# Shaping a minibinder against a flagellar hook-associated protein

The target was a protein from Eubacterium oxidoreducens containing a flagellar hook-associated protein 2 C-terminal domain. The binding site lay across several helices and neighboring loops, with a patch of tyrosines beside an acidic surface.

Target sequence, possibly a single domain of the protein: MATSFSITGSSSLKTDYYLRKYYGNDRNLRSSSAGRSGEKERNLSIADAKALRAAIKDLKKEVDHEDEDSLVEVSAFLNTYNNLMDATGDVDDKDVKAVKSKLNKLFDKYKEELKDMGITRKKSGELDVDKETFQKTTIEELSNLFSKEARFSKSFTALSKKMEQAATDYRTRANQIEKMMSQNNKASTSQSDSTVVDVSI

Starting minibinder, 85 residues: MDVFEKMDLIKRVFEVIGFQGPLEEARAALLPAMPEEAADRVVELAKEARASGGDKKLMRRLLRRILKEAREYDREQERRREGSS

Modelled complex:
Amino acid sequence: MATSFSITGSSSLKTDYYLRKYYGNDRNLRSSSAGRSGEKERNLSIADAKALRAAIKDLKKEVDHEDEDSLVEVSAFLNTYNNLMDATGDVDDKDVKAVKSKLNKLFDKYKEELKDMGITRKKSGELDVDKETFQKTTIEELSNLFSKEARFSKSFTALSKKMEQAATDYRTRANQIEKMMSQNNKASTSQSDSTVVDVSI
Amino acid sequence: MDVFEKMDLIKRVFEVIGFQGPLEEARAALLPAMPEEAADRVVELAKEARASGGDKKLMRRLLRRILKEAREYDREQERRREGSS
Repeated sequence: MATSFSITGSSSLKTDYYLRKYYGNDRNLRSSSAGRSGEKERNLSIADAKALRAAIKDLKKEVDHEDEDSLVEVSAFLNTYNNLMDATGDVDDKDVKAVKSKLNKLFDKYKEELKDMGITRKKSGELDVDKETFQKTTIEELSNLFSKEARFSKSFTALSKKMEQAATDYRTRANQIEKMMSQNNKASTSQSDSTVVDVSI
Repeated sequence: MDVFEKMDLIKRVFEVIGFQGPLEEARAALLPAMPEEAADRVVELAKEARASGGDKKLMRRLLRRILKEAREYDREQERRREGSS
């Protein structure tokens, strides 16, 4: 049984996507992905943003077709959103922070509609769900927020795309800074090293 | 079966696939939610999805099959209660 979780039996990228979409706060996947805390955070932020883009796309399809499993897709969407909020919790990047702020404002704009479904936003930006209220949500209530034509779903889709771009750009910059710092360490082995390049550009 | 139980079922099956776990654990998780024959069909699809390395189309098909079988079982249990009252 313990060997069933072996790293050598690793998931494909497609399996990781579905695990992140439906597993919720998967600490094990996060711990297996990075050697350095900053690199792990950046990789997970991109993975969560990609999962979120896919989750809203799937959700819009389910709701537009009035699929009776739409609430399962909303639950997966909420889990994926909270994974992203957790993964970006310590990201000190202005573009990532700006998208998080716009996402918080989007959820606040629709606070009453979300509350009617049992969904509330915590101070952290993560979403809380009242299970009893959520399970009683009607397809009409879902369509008002999550249909292809709904203003919420259009705005969210745009922001999820911006988040993926921001997280990707952040990783690119961080990788370039890390490469320079590695080369500086080699050079500074032959000279005094009193300066560290600030990665918060 | 409520939404959160459906989510937990999907997560358990996907964990078996993602961590190369024994398919018997997936079957055991499915049995309370569907007839034995349906659970066997779902396990065969899960085996195929795992063998593909988690192909997106197969993983989506697996998800839809789990939900379909669980929904049909709920309806059957509902008919039994109505017929026995």

All structures and binding effects described here were predicted by computation, and none was measured. Each mutant carried several binder substitutions made together on the template, meaning the best design up to that point. At the start, binder helices 1 and 4 supplied most of the interface.

## Helices 1 and 4 and the rim of the site

The first mutant combined Phe4 to Tyr, Lys56 to Arg and Leu63 to Lys, and it scored above the starting design. Lys63 still lay against target Tyr22, as the leucine had, and took over salt bridges to target Glu62 and Glu73 from binder Arg60. Lysine's hydrocarbon stem and charged tip plausibly suited this border between aromatic and acidic surfaces, although its contribution was not isolated. Position 4 lost contact with target Phe134, and position 56 with target Tyr18. All three substitutions were carried forward.

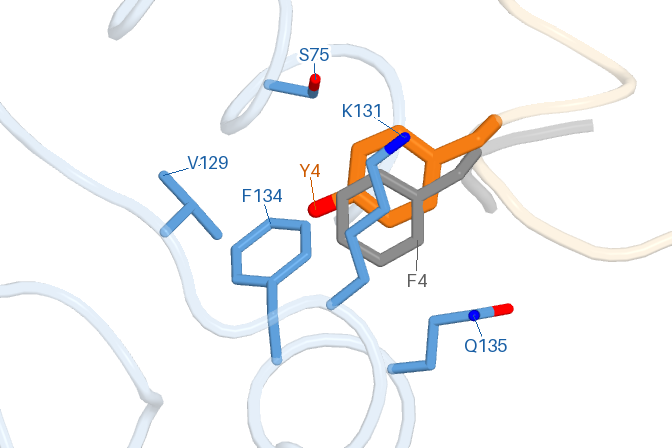
Phe4 to Tyr near target Lys131, Phe134 and Gln135, with the old side chain gray, the new one orange and target residues blue. Dashes in these pictures mark polar contacts in a single prediction; only those that persist from model to model count as bonds in the text.

Asp2 to Ser, Gly18 to Tyr and Glu25 to Gln together scored below the template. Tyr18 gained packing and a hydrogen bond to target Asp16, but Ser2 only grazed target Gln135. Gln25 gave up the glutamate's hydrogen bonding to target Ser4 and its contact with target Phe5. Other binder residues also let go of this N-terminal loop, which may have outweighed the gain.

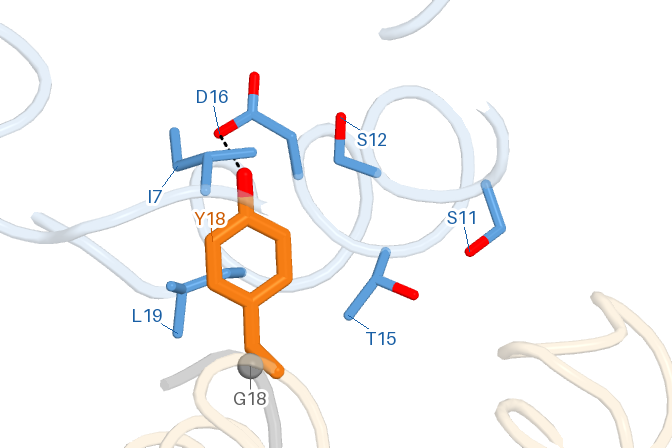
Gly18 to Tyr beside target Thr15, Asp16 and Leu19.

With Asp2 to Asn, Arg60 to Tyr and Glu69 to His, the next mutant scored above the template and replaced it. Tyr60 rested on target Asp58 and hydrogen-bonded to target Glu62, while the salt bridge to Asp58 passed from binder Arg60 to Arg56. The tyrosine thus appeared to add an interaction without leaving that acid unpaired. Asn2 stayed against target Gln135, and His69 had no lasting target contact.

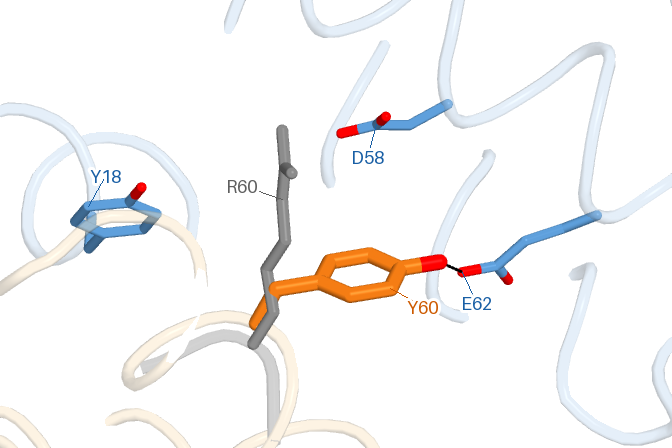
Arg60 to Tyr with target Tyr18, Asp58 and Glu62.

## The N-terminal loop and the acidic surface

Pairing Met7 to Leu with Phe19 to Arg gave a mutant that scored below the template. Leu7 kept target Val72 but no longer reached target Tyr22 or Ser75. Binder Phe19 had nestled among target Phe5, Ile7 and Leu19, whereas arginine found no stable partner, probably because a charged group suited these nonpolar neighbors poorly.

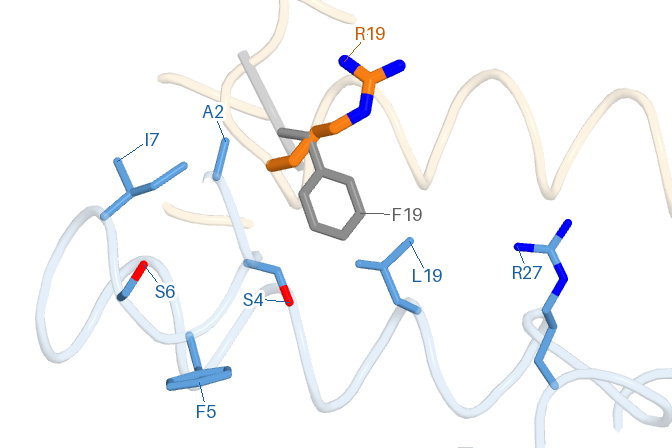
Phe19 to Arg near target Phe5, Ile7, Leu19 and Arg27.

Asn2 to Asp, Lys6 to Arg and Arg56 to Glu also scored below the template. Positions 2 and 6 kept their contacts. Glu56 still touched target Tyr18, but reversing the charge removed the salt bridge to target Asp58, the likeliest source of the decline.

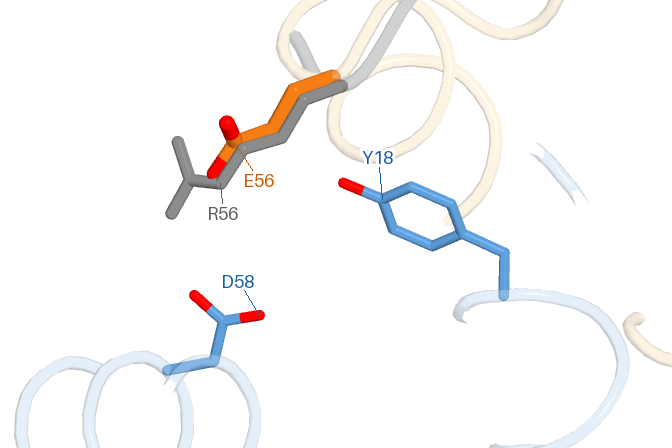
Arg56 to Glu beside target Tyr18 and Asp58.

Two charge reversals, Glu25 to Lys and Arg71 to Glu, scored far below the template. Arg71 had formed salt bridges with target Glu68 and Asp69, and its replacement put a negative charge close to Glu68, where repulsion would be expected. Lys25 lacked the hydrogen bond to target Ser4, and binder Lys6 lost its bridge to target Asp69.

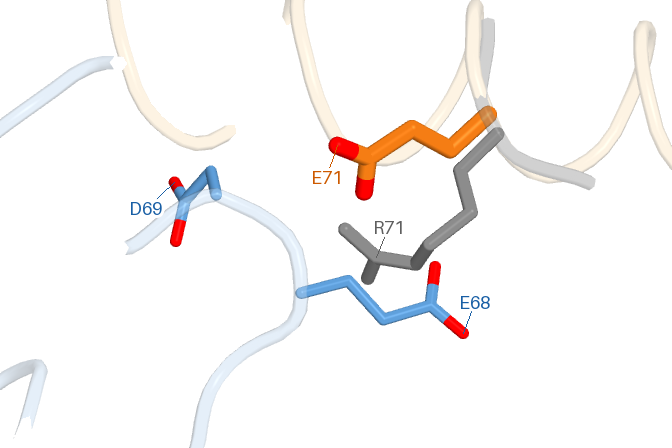
Arg71 to Glu with target Glu68 and Asp69.

The mutant carrying Phe14 to Ile and Ile17 to Tyr scored far below the template. Ile14 still touched target Tyr18 and Tyr22 and added target Leu19, while position 17 went from marginal contact to none that persisted. These local changes explained little, but binder Phe19, Pro22 and Glu25 each lost a contact with the target's N-terminal loop, suggesting a wider disturbance.

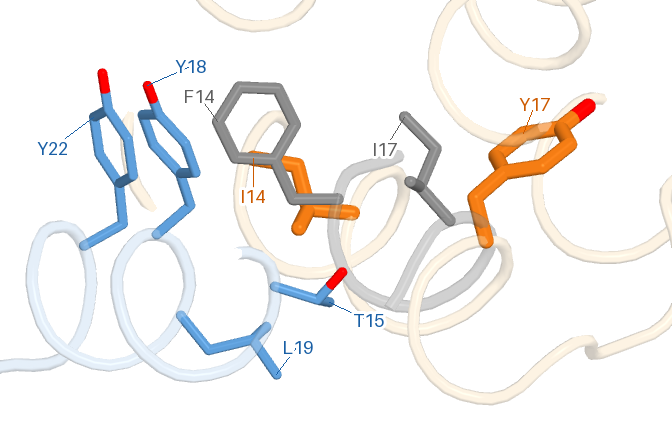
Phe14 to Ile and Ile17 to Tyr near target Thr15, Tyr18, Leu19 and Tyr22.

Phe19 to Leu with Arg75 to Gln scored below the template. Like arginine before it, leucine failed to hold the contacts of binder Phe19, so the ring's size and shape probably mattered beyond its nonpolar character. Gln75 also lost the salt bridge to target Glu68, and the two effects could not be separated.

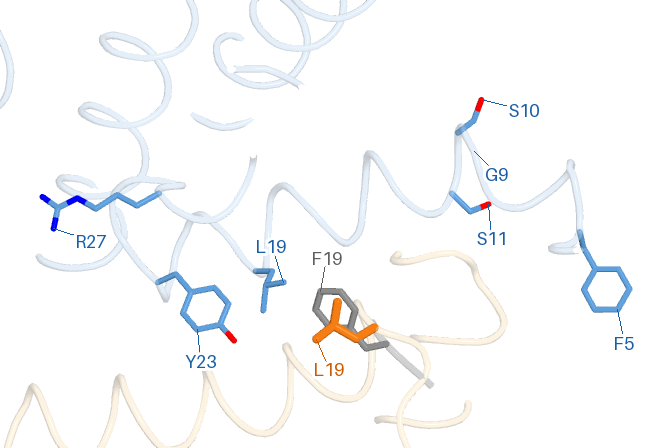
Phe19 to Leu near target Phe5, Gly9, Ser11 and Leu19.

Combining Ile10 to Phe, Pro22 to Val and Glu25 to Leu produced a mutant that scored far below the template. It could not be placed reliably on the target, so its contacts were unknown. In the template, Ile10 met target Tyr22, while Pro22 and Glu25 lay against target Phe5. Crowding at the tyrosine or release of the loop might have been responsible.

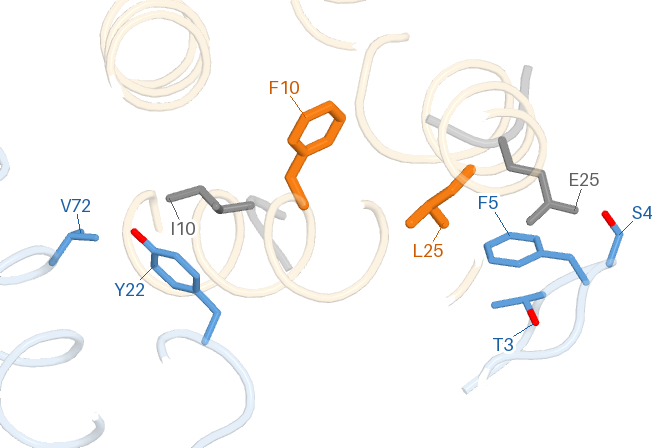
Glu25 to Leu and Ile10 to Phe, laid onto the template's pose, with target Ser4, Phe5, Tyr22 and Val72.

## Around target Glu68 and Val72

Gly53 to Glu and Arg71 to His scored below the template. Glu53 formed a backbone hydrogen bond with target Lys14, and new hydrogen bonds appeared at target Ser12 and Thr15. His71, shorter than arginine and usually neutral, hydrogen-bonded to target Glu68 but made no salt bridges, a loss the gains apparently did not cover.

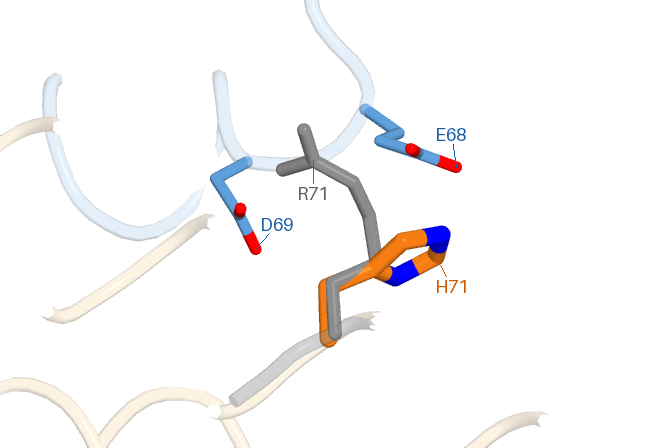
Arg71 to His beside target Glu68 and Asp69.

When Leu67 to Ile accompanied Arg71 to His, the mutant scored far below the template. Ile67 kept the leucine's contacts with target Asp69 and Val72. This time, however, binder Lys6 and Arg75 lost their salt bridges along with position 71, and that broader separation from target Glu68 and Asp69 may explain the larger drop.

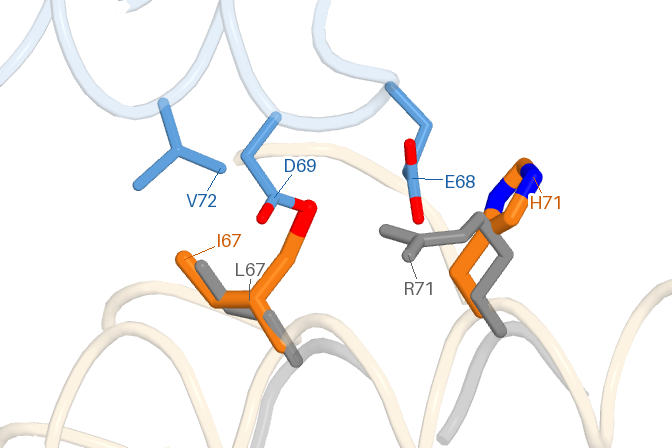
Leu67 to Ile and Arg71 to His with target Glu68, Asp69 and Val72.

A mutant with Asn2 to Asp, Met7 to Leu and Gly21 to Arg scored below the template. Asp2 remained on target Gln135, and Arg21 settled on no partner. Leu7 now kept target Tyr22 but lost target Val72 and Ser75. In both of its appearances, the branched leucine seemed unable to span the surface covered by the longer, more flexible methionine.

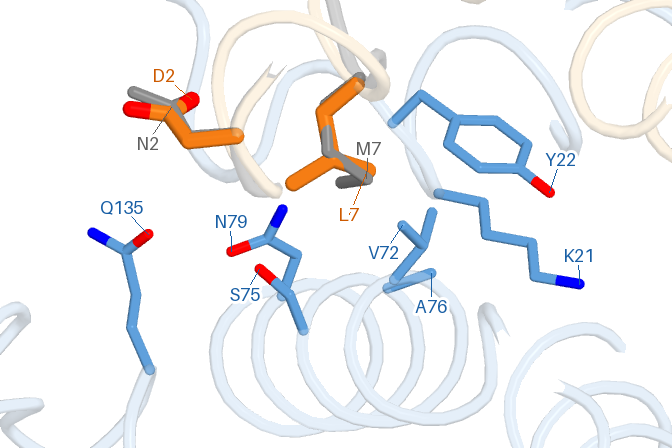
Met7 to Leu and Asn2 to Asp near target Tyr22, Val72, Ser75 and Gln135.

Asn2 to Asp with Arg64 to Met scored above the template, and both substitutions were kept. Position 2 still touched target Gln135, while Met64 only brushed target Glu62 and Asp67, with which arginine had formed salt bridges. Elsewhere, binder Lys6 gained packing on target Asp69, and binder Glu15 on target Phe5 and Leu19. The contacts did not clearly explain the improvement, though the binder may have settled differently.

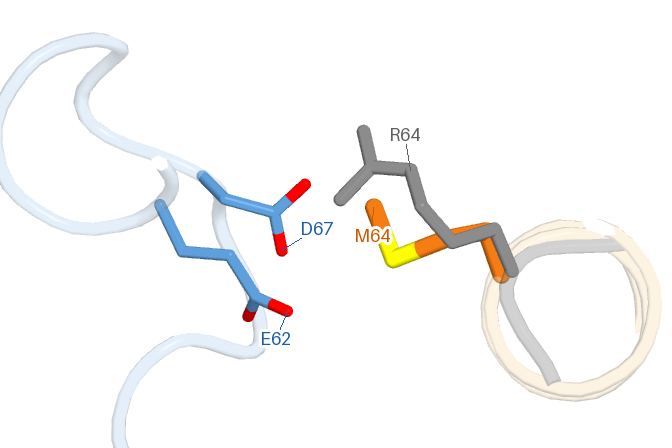
Arg64 to Met beside target Glu62 and Asp67.

## Helix 1 and the aromatic patch

Asp2 to Tyr, Phe14 to Leu and Gly18 to Glu scored far below the new template. Positions 2 and 14 kept their partners, and Glu18 added a hydrogen bond to target Ser11. However, binder Tyr4, Met7 and Glu15 lost packing on target Gln135, Ala76 and Phe5, respectively. Helix 1 perhaps sat less well without the ring at position 14.

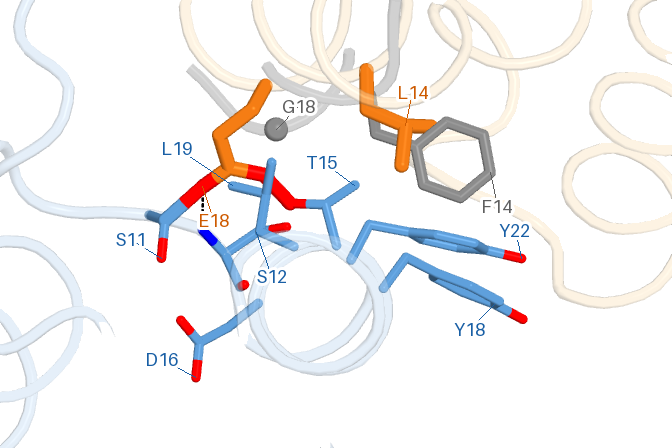
Gly18 to Glu and Phe14 to Leu near target Ser11, Tyr18, Leu19 and Tyr22.

The combination of Val16 to Ala, Asp55 to Asn and Arg71 to His likewise scored far below the template. The small alanine no longer reached target Phe5, and His71 touched target Glu68 without forming salt bridges. Position 55 had no lasting contact in either form. Losses at both the loop and the acidic surface probably added up.

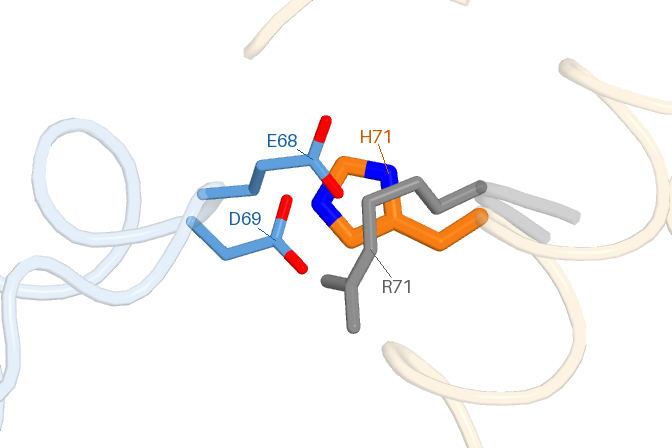
Arg71 to His near target Glu68 and Asp69.

Changing Ile10 to Lys, Lys11 to Phe and Phe14 to Ala gave a mutant that scored far below the template. No trustworthy model of its complex emerged. The original residues had all leaned on target Tyr22, so adding charge, adding bulk and removing a ring together probably dismantled that packing.

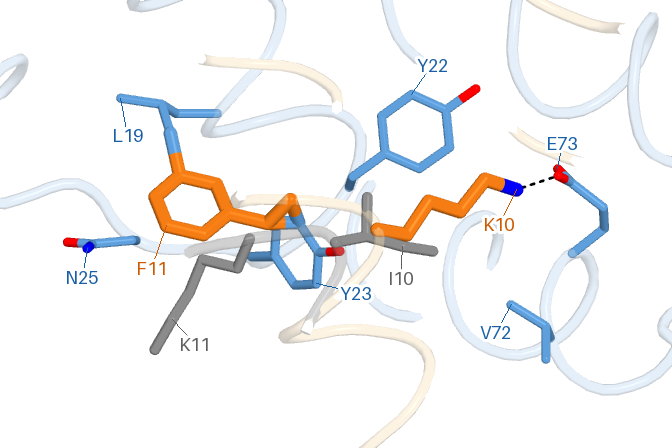
Lys11 to Phe and Ile10 to Lys with target Leu19, Tyr22, Tyr23 and Val72.

## The whole interface

The best design came from the mutant that introduced Arg64 to Met, and it scored far above the start, with a confidently predicted interface. It also carried Phe4 to Tyr, Lys56 to Arg, Arg60 to Tyr, Leu63 to Lys and Glu69 to His, while position 2 had returned to Asp.

Final sequence: MDVYEKMDLIKRVFEVIGFQGPLEEARAALLPAMPEEAADRVVELAKEARASGGDRKLMYRLKMRILKHAREYDREQERRREGSS

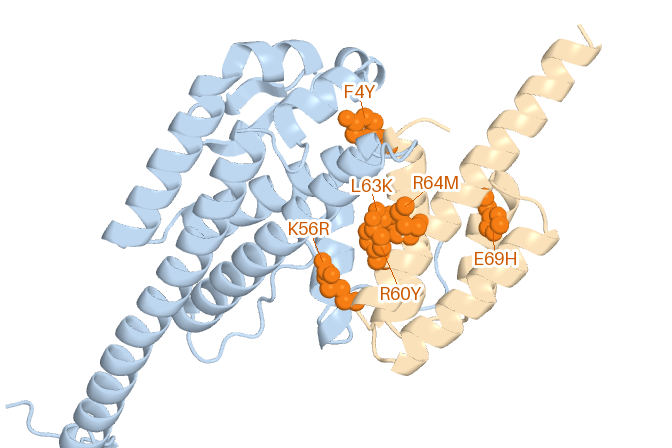
The final complex, with the target pale blue, the binder pale orange and side chains that differ from the start as orange spheres.

Because substitutions came in groups, preferences at single positions remained inferences. On binder helix 1, the predictions favored close packing around target Tyr22, supplied by a flexible Met7, a nonpolar Ile10, a long Lys11 and an aromatic Phe14. At the target's N-terminal loop, they favored binder Val16, Phe19 and Pro22 against target Phe5, with binder Glu25 hydrogen-bonding to target Ser4.

Across the acidic surface, the predictions favored long, positive side chains at binder positions 6, 56, 63, 71 and 75, alongside a hydrogen-bonding Tyr60. Not every salt bridge was needed, since the best design had a neutral Met64. The changes to avoid, as far as predicted binding went, were removing the rings at binder positions 14 and 19, shortening Met7, replacing Glu25 or Arg71, and placing acids opposite target Asp58 or Glu68.